The target is the bacterial 3-hydroxyacyl-[acyl-carrier-protein] dehydratase FabZ.

Target sequence: MTQTLEAIDFAAIQRMLPHRYPFLLIDRVLSCEPGECVTALKNVTANEEFFQGHFPGNPVMPGVLMLEALAQTCGVLASKTANTGAEDGVILLFAGIDKARFKRQVIPGDQLILSGQLTKRKRDIWCFSAEARVDEQLACRADLLCAIHTPA

Starting minibinder sequence: SLMVEIARLSIAFVEHHSPKYVKGFSFAFIALAKAMLDEGSPEVRRLAREFKEKLEKKLKEANQ

The two are predicted to dock like this:
């Protein structure tokens, strides 16, 4: 298997993204090709805070959190592409979502493989095509619109 | 459908969790609600309106 990709440790994620516990959903960035694509993962465990009350005896990851994880994954790509990040005051604004599709439930024991691809960049507006997969099965896909604001 | 399930899960999430926790994901919730209203079936859109109403109430509580 050939990899041309960069692995980013957790400390690097925290320098790129402003999210912290319990809102940071990405556990590891597996690879990132600036200007093109990114792959990350989230381990969905039995101990996730979002399973409380959701639902007794039937834990299912909320679809909104799959979308949030995809947005955070695309945020890493944006940070690496712009060569700057949250530590530099860069603001990533999740401005929209389109063509959201959900194909399977996600439950404890699943590992989400989160991928994002930069599809369009016009000034501070960046568009991504993003997918979440479990065992190569599509769980969620969406087009994401983000506004990237760099401090003057 | 699965989108109906996603809408019901979103409602349950907003009802169950604290205002602060819900607010932490507010951008994703707002975007999802908009997508469901724009592209959803009649049943999905009905659930999306309920979801949006409950989300807005929870976010107001978060700002108190």
């Amino acid at each position: 298997m050939t990899q041309t990709l960069e692995a980013i440790d957790f400390a690097a994620i925290q320098r790129m993204l402003p999210h912290r516990y319990p809102f940071l959903l990405i556990d590891r960035v597996l690879s990132c090709e600036p200007g093109e694509c990114v792959t990350a993962l989230k381990n969905v465990t039995a101990n996730e805070e979002f399973f409380q009350g959701h639902f007794p005896g039937n834990p299912v990851m909320p679809g909104v959190l799959m979308l949030e994880a995809l947005a955070q994954t695309c945020g890493v790509l944006a940070s690496k592409t712009a060569n700057t990040g949250a530590e530099d005051g860069v603001i990533l604004l999740f401005a929209g979502i389109d063509k959201a599709r959900f194909k399977r439930q996600v439950i404890p024991g699943d590992q989400l493989i989160l991928s994002g691809q930069l599809t369009k960049r016009k000034r501070d507006i960046w568009c991504f095509s993003a997918e979440a997969r479990v065992d190569e099965q599509l769980a969620c896909r969406a087009d994401l619109l983000c506004a990237i604001h760099t401090p003057a | 459908s699965l989108m109906v399930e996603i809408a019901r899960l979103s409602i349950a999430f907003v009802e169950h969790h604290s205002p602060k926790y819900v607010k932490g994901f507010s951008f994703a919730f707002i975007a999802l609600a908009k997508a469901m209203l724009d592209e959803g079936s009649p049943e999905v859109r009905r659930l999306a309106r309920e979801f949006k109403e409950k989300l807005e109430k929870k976010l107001k509580e978060a700002n108190q």

Every structure and binding effect described here was predicted by computation rather than measured.

The first round changed the binder's Tyr21 to Asn and Phe25 to Tyr, both in helix 2. Tyr21 had rested on the target's Pro22, Phe23, Glu49 and Phe50, and Phe25 on its Phe23, Leu65 and Glu68. Against the starting design, the variant lost heavily on predicted affinity and was dropped. It could not be placed reliably on FabZ. Both replacements added polarity beside a largely hydrophobic patch, so either may have been responsible.

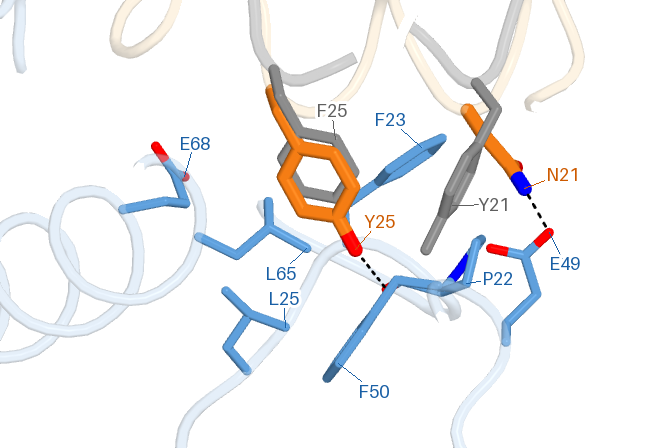
Tyr21 to Asn and Phe25 to Tyr, with old side chains gray, new ones orange, and target residues, including Phe23, Phe50 and Leu65, blue. Throughout, dashed lines are the polar contacts of just the one model drawn; a bond that most other predictions lack is treated as absent in the text.

Round two changed Ala31 to Ile in the binder's helix 2, where alanine had touched the target's Phe94 and Ile97. The computed verdict was that binding worsened, and alanine stayed. No dependable model of the complex emerged, which left the cause unclear.

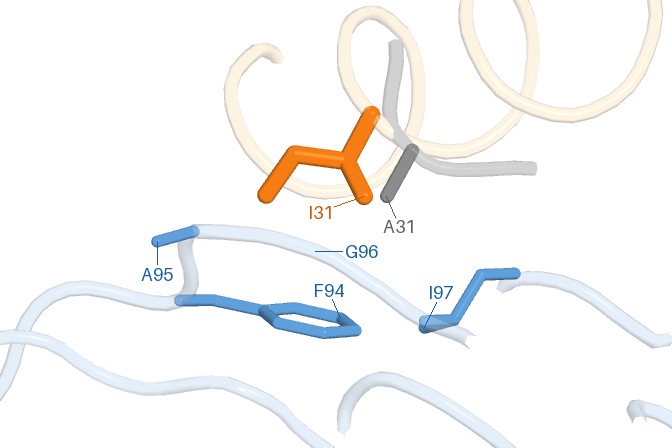
Ala31 to Ile, with target residues Phe94 through Ile97.

Round three combined Leu2 to Asp, in the binder's opening loop, with Tyr21 to Phe. Leu2 had lain against the target's Phe102, Lys103 and Arg104, and Tyr21 against its patch around Phe23 and Phe50. The predicted consequence was far weaker binding, and neither replacement was kept. The binding mode was uncertain. Losing the leucine's nonpolar surface, the tyrosine's hydroxyl, or both could have mattered.

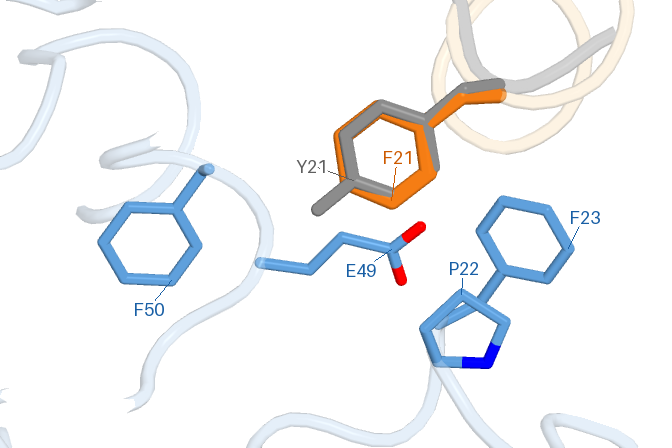
Tyr21 to Phe, with the target's Pro22, Phe23, Glu49 and Phe50.

Round four changed the binder's Phe29 to Leu, at a helix 2 position touching the target's Val64. With this replacement, FabZ was expected to be held far more tightly, and the variant became the parent sequence, the basis for further changes. Leu29 still met Val64, while the binder's Phe13 lost contact with the target's Phe50. These contacts did not explain the gain, though a smaller, more flexible side chain may have fitted better.

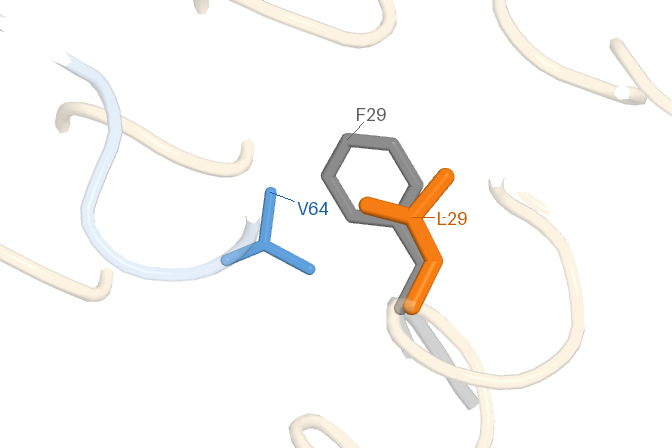
Phe29 to Leu, beside the target's Val64.

Round five changed Phe13 to Ile in the binder's helix 1, where the ring had leaned on the target's Pro62 and Leu65. Against the parent sequence, the variant lost badly on predicted affinity and was set aside. Its contacts could not be assigned with confidence, but a shorter, branched side chain probably could not cover the same surface.

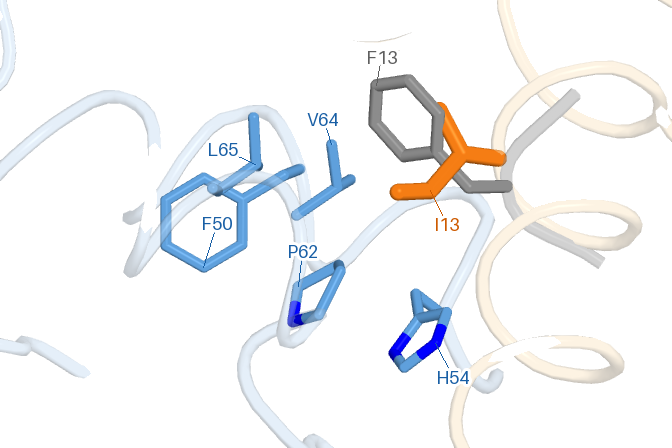
Phe13 to Ile, with target residues including Pro62 and Leu65.

Round six changed the binder's His16 to Asn, at the end of helix 1, and His17 to Leu, in the following loop. The histidines had hydrogen-bonded to the target backbone at Gly53 and Gln52 respectively, and His17 had also touched the target's Phe50. The modelled verdict was much worse binding, so both histidines remained. No trustworthy arrangement was found. Leucine's side chain cannot hydrogen-bond and asparagine has less reach, either of which might have counted.

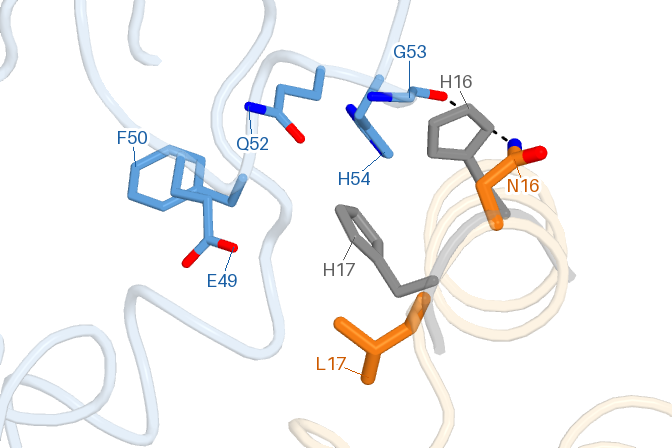
His16 to Asn and His17 to Leu, near the target's Phe50, Gln52 and Gly53.

Round seven changed the binder's Phe13 to Gln, again over the target's Pro62 and Leu65. Predicted binding fell sharply as a result, and the parent sequence stood. The complex was poorly defined, but a polar amide was presumably ill suited to these nonpolar partners.

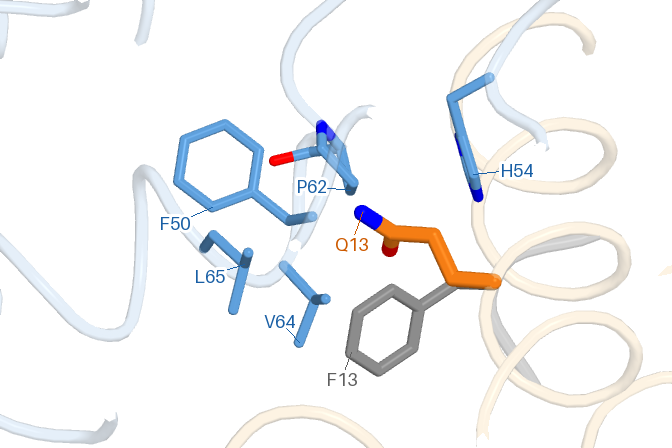
Phe13 to Gln, with the variant laid onto the earlier design's pose near the target's Pro62 and Leu65.

Round eight paired the binder's Phe13 to Leu with Glu39 to Lys in helix 2. Phe13 had covered the target's Pro62 and Leu65, while Glu39 had hydrogen-bonded to its Lys99 backbone, close to its like-charged Asp98. Were this pair adopted, FabZ was expected to be held far more weakly, so it was discarded. The binder had no reliable placement. The result was consistent with a need for the ring at position 13, although Lys39 may have contributed.

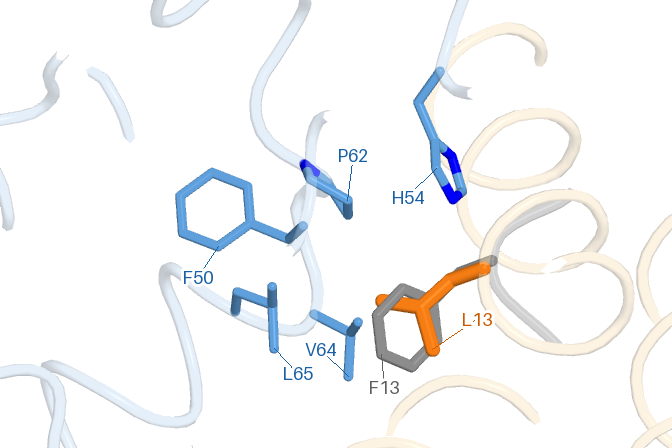
Phe13 to Leu, with the target's Phe50, Pro62 and Leu65 among the residues drawn.

Round nine changed Ser1 to Asp at the binder's amino terminus and Asp38 to Arg in helix 2. Neither old residue had touched FabZ consistently. The variant won on predicted affinity and became the parent sequence. Asp1 hydrogen-bonded to the target's Phe102 backbone, while Arg38 bonded to its Ile97 backbone and formed a salt bridge with its Asp98. A long, positive side chain plausibly suited that acidic neighbor, but this round could not divide the credit.

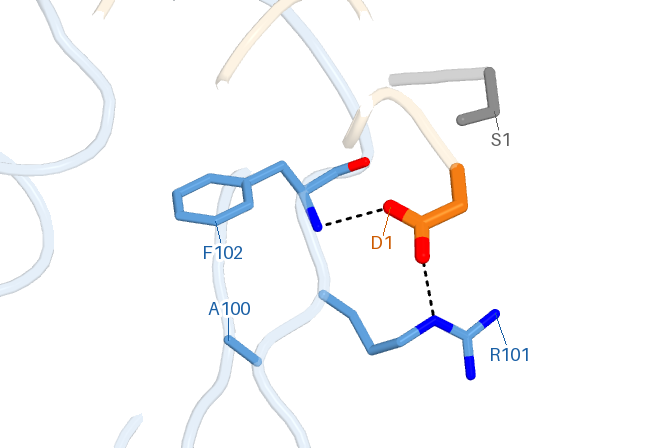
Ser1 to Asp, with the old binder laid onto the new pose beside the target's Ala100, Arg101 and Phe102.

Round ten changed the binder's Leu2 to Gln and Glu39 to Asn. Leu2 had lain along target residues Phe102 through Arg104, sharing a backbone hydrogen bond with Phe102, and Glu39 had bonded to the target's Lys99 backbone. The computed verdict was far poorer binding, and the pair was rejected. Both new residues only grazed FabZ, and the binder's Arg38 lost its salt bridge. Loosening at either site could explain the decline.

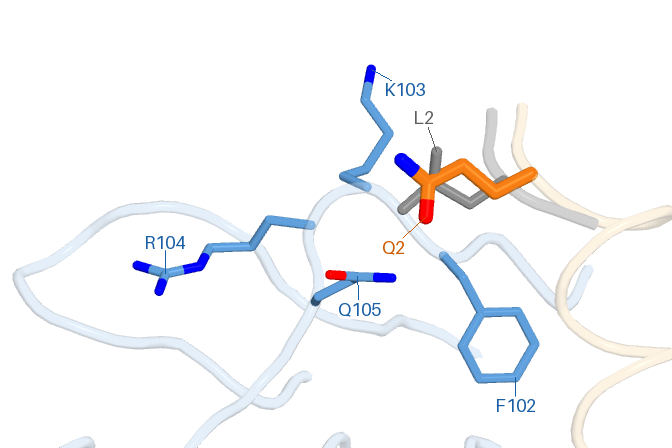
Leu2 to Gln, with target residues Phe102 through Gln105.

Round eleven changed the binder's Asp1 to Phe and Leu2 to Val. Both had hydrogen-bonded to the target's Phe102 backbone, with Leu2 also covering that residue and the next two. The predicted effect was weaker binding, and the parent sequence was retained. Phe1 settled against the target's Phe102, Lys103 and Gln105, but Val2 made no lasting contact. Valine may have been too short to stand in for leucine.

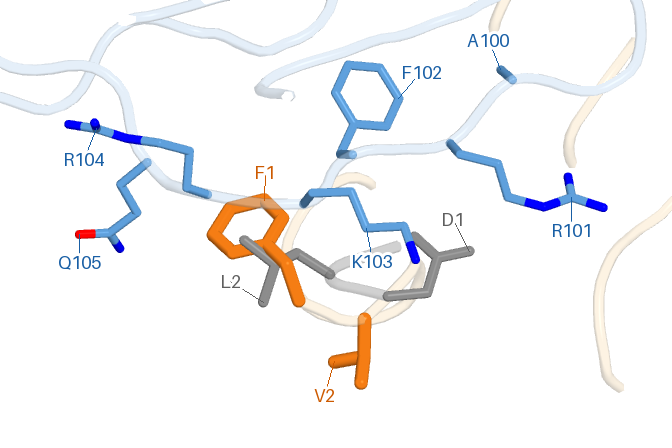
Asp1 to Phe and Leu2 to Val, with target residues Ala100 through Gln105.

Round twelve changed the binder's Ile6 to Asn in helix 1 and Phe27 to Gly in helix 2. Ile6 had contacted the target's Gly63 and Phe102, and Phe27 its Phe94. With both adopted, FabZ was expected to be held more tightly, and this became the parent sequence. Asn6 kept the Phe102 contact and hydrogen-bonded to the Gly63 backbone, whereas Gly27 hardly reached Phe94. The new bond may have helped, as might removing a bulky ring, but neither was tested alone.

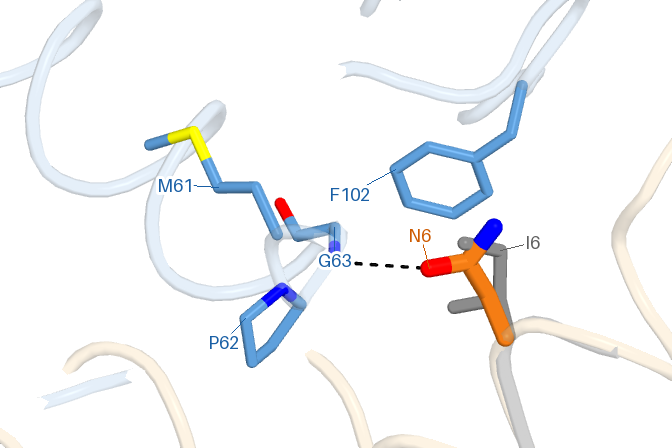
Ile6 to Asn, with the target's Met61, Pro62, Gly63 and Phe102.

Round thirteen changed the binder's Asp1 to Ser. By then the aspartate had formed a salt bridge with the target's Arg101. The variant roughly tied with the parent sequence on predicted affinity, and Asp1 stayed. Ser1 had no persistent partner, so the bridge was apparently worth little. This suggested that Arg38 had supplied more of the gain in round nine.

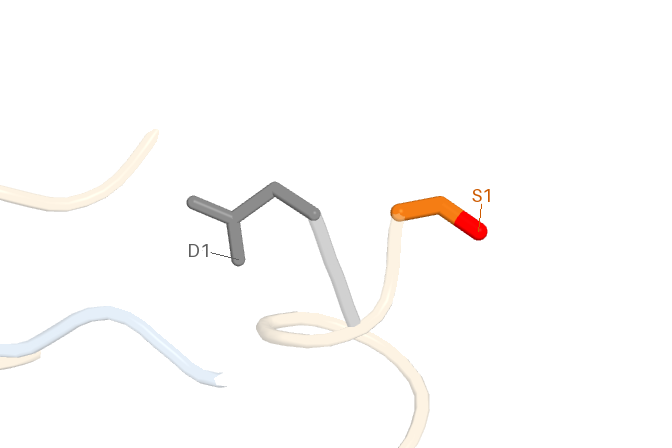
Asp1 to Ser, with the old binder laid onto the new pose.

Round fourteen changed the binder's His17 to Tyr and Tyr21 to His. His17 had hydrogen-bonded to the target's His54 and Gln52 backbone, and Tyr21 had covered its Pro22, Phe23, Glu49 and Phe50. By the modelled verdict binding worsened, and neither change was kept. Tyr17 traded those bonds for one to the Phe50 backbone, while His21 touched and bonded to Glu49 alone. The new bonds apparently did not make up for the lost interactions.

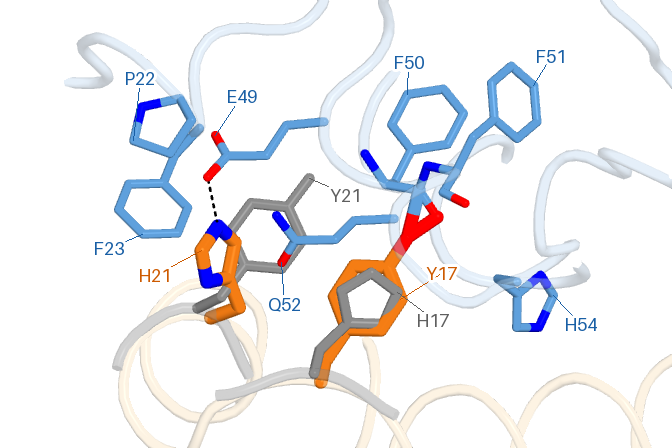
His17 to Tyr and Tyr21 to His, near the target's Phe23, Glu49, Phe50 and His54.

Round fifteen changed the binder's Met3 to Trp, in helix 1, and Glu39 to His. Met3 had touched the target's Ala100 and Phe102, and Glu39 its Asp98 and Lys99. Predicted binding held about level, leaving the parent sequence in place. Trp3 kept methionine's partners and added a hydrogen bond to the Ala100 backbone, while His39 made no regular contact. The effects may have been small or may have cancelled.

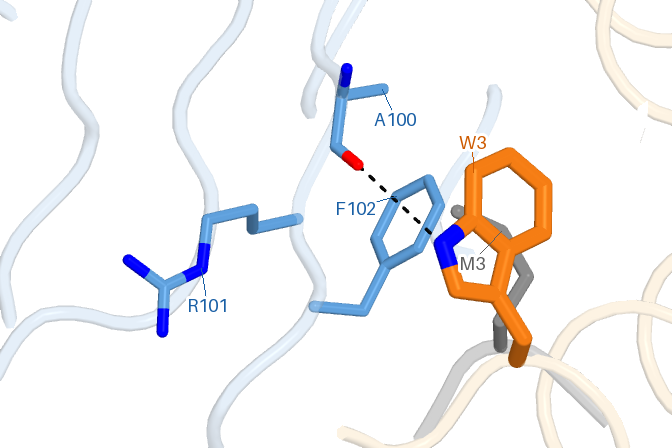
Met3 to Trp, with the target's Ala100, Arg101 and Phe102.

Round sixteen changed the binder's Gly27 to Tyr and Ala31 to Ile. Gly27 had only brushed the target's Phe94, and Ala31 had met its Phe94 and Ile97. FabZ was expected to be held about equally tightly, and the pair was not adopted. Tyr27 reached the target's Leu93 and Ile31 spread across its Phe94 through Ile97, but the binder's Arg38 lost its salt bridge, perhaps offsetting the added contact. Since Ile31 had been unfavorable in round two, its effect seemed to depend on the surrounding sequence.

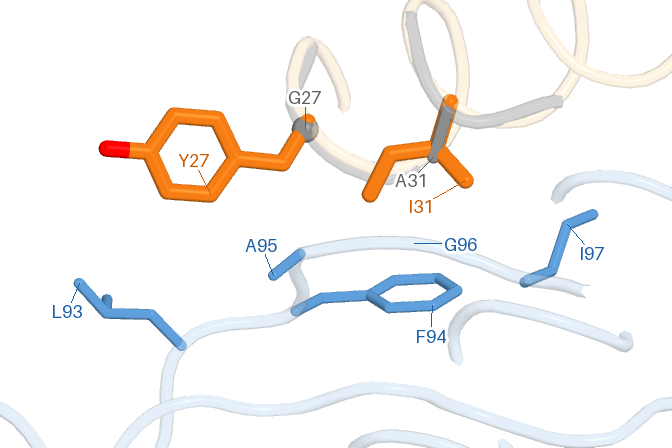
Gly27 to Tyr and Ala31 to Ile, with target residues Leu93 through Ile97.

The best design overall came from round twelve and was predicted to bind far better than the start. It carried Ser1 to Asp, Ile6 to Asn, Phe27 to Gly, Phe29 to Leu and Asp38 to Arg.

Final sequence: DLMVENARLSIAFVEHHSPKYVKGFSGALIALAKAMLREGSPEVRRLAREFKEKLEKKLKEANQ

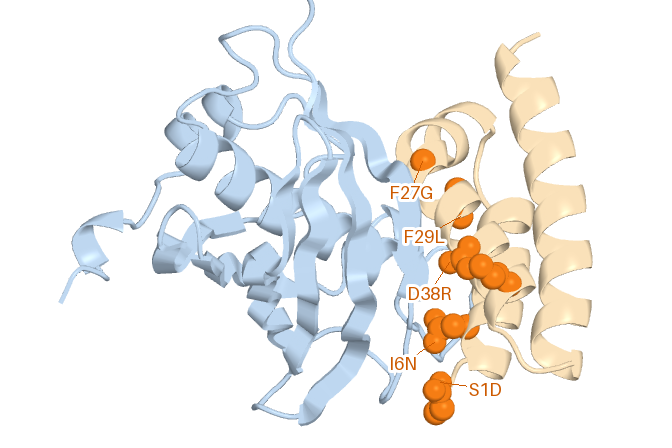
The final complex, with FabZ pale blue, the binder pale orange, and side chains that differ from the start as orange spheres.

Taken together, the predictions favored a closely fitted hydrophobic interface supported by hydrogen bonds to the target backbone. The clearest preferences in the binder were leucine over phenylalanine at position 29, against the target's Val64, and an aromatic Phe13 against its Pro62 and Leu65.

Evidence from paired replacements was less certain. It favored the binder's nonpolar Leu2 along the target's Phe102, aromatic Tyr21 and Phe25 around its Phe23, and hydrogen-bonding His16 and His17 at its Gln52 to His54 loop. It also supported a positive Arg38 facing the target's Asp98, and a small polar Asn6 at its Gly63, accompanied by the binder's Gly27.

The predictions argued against aliphatic or polar substitutes for the binder's Phe13, shorter or polar residues at position 2, and smaller polar ones at position 21. Extra bulk at binder positions 3, 27 and 31 brought no predicted advantage in the combinations tried.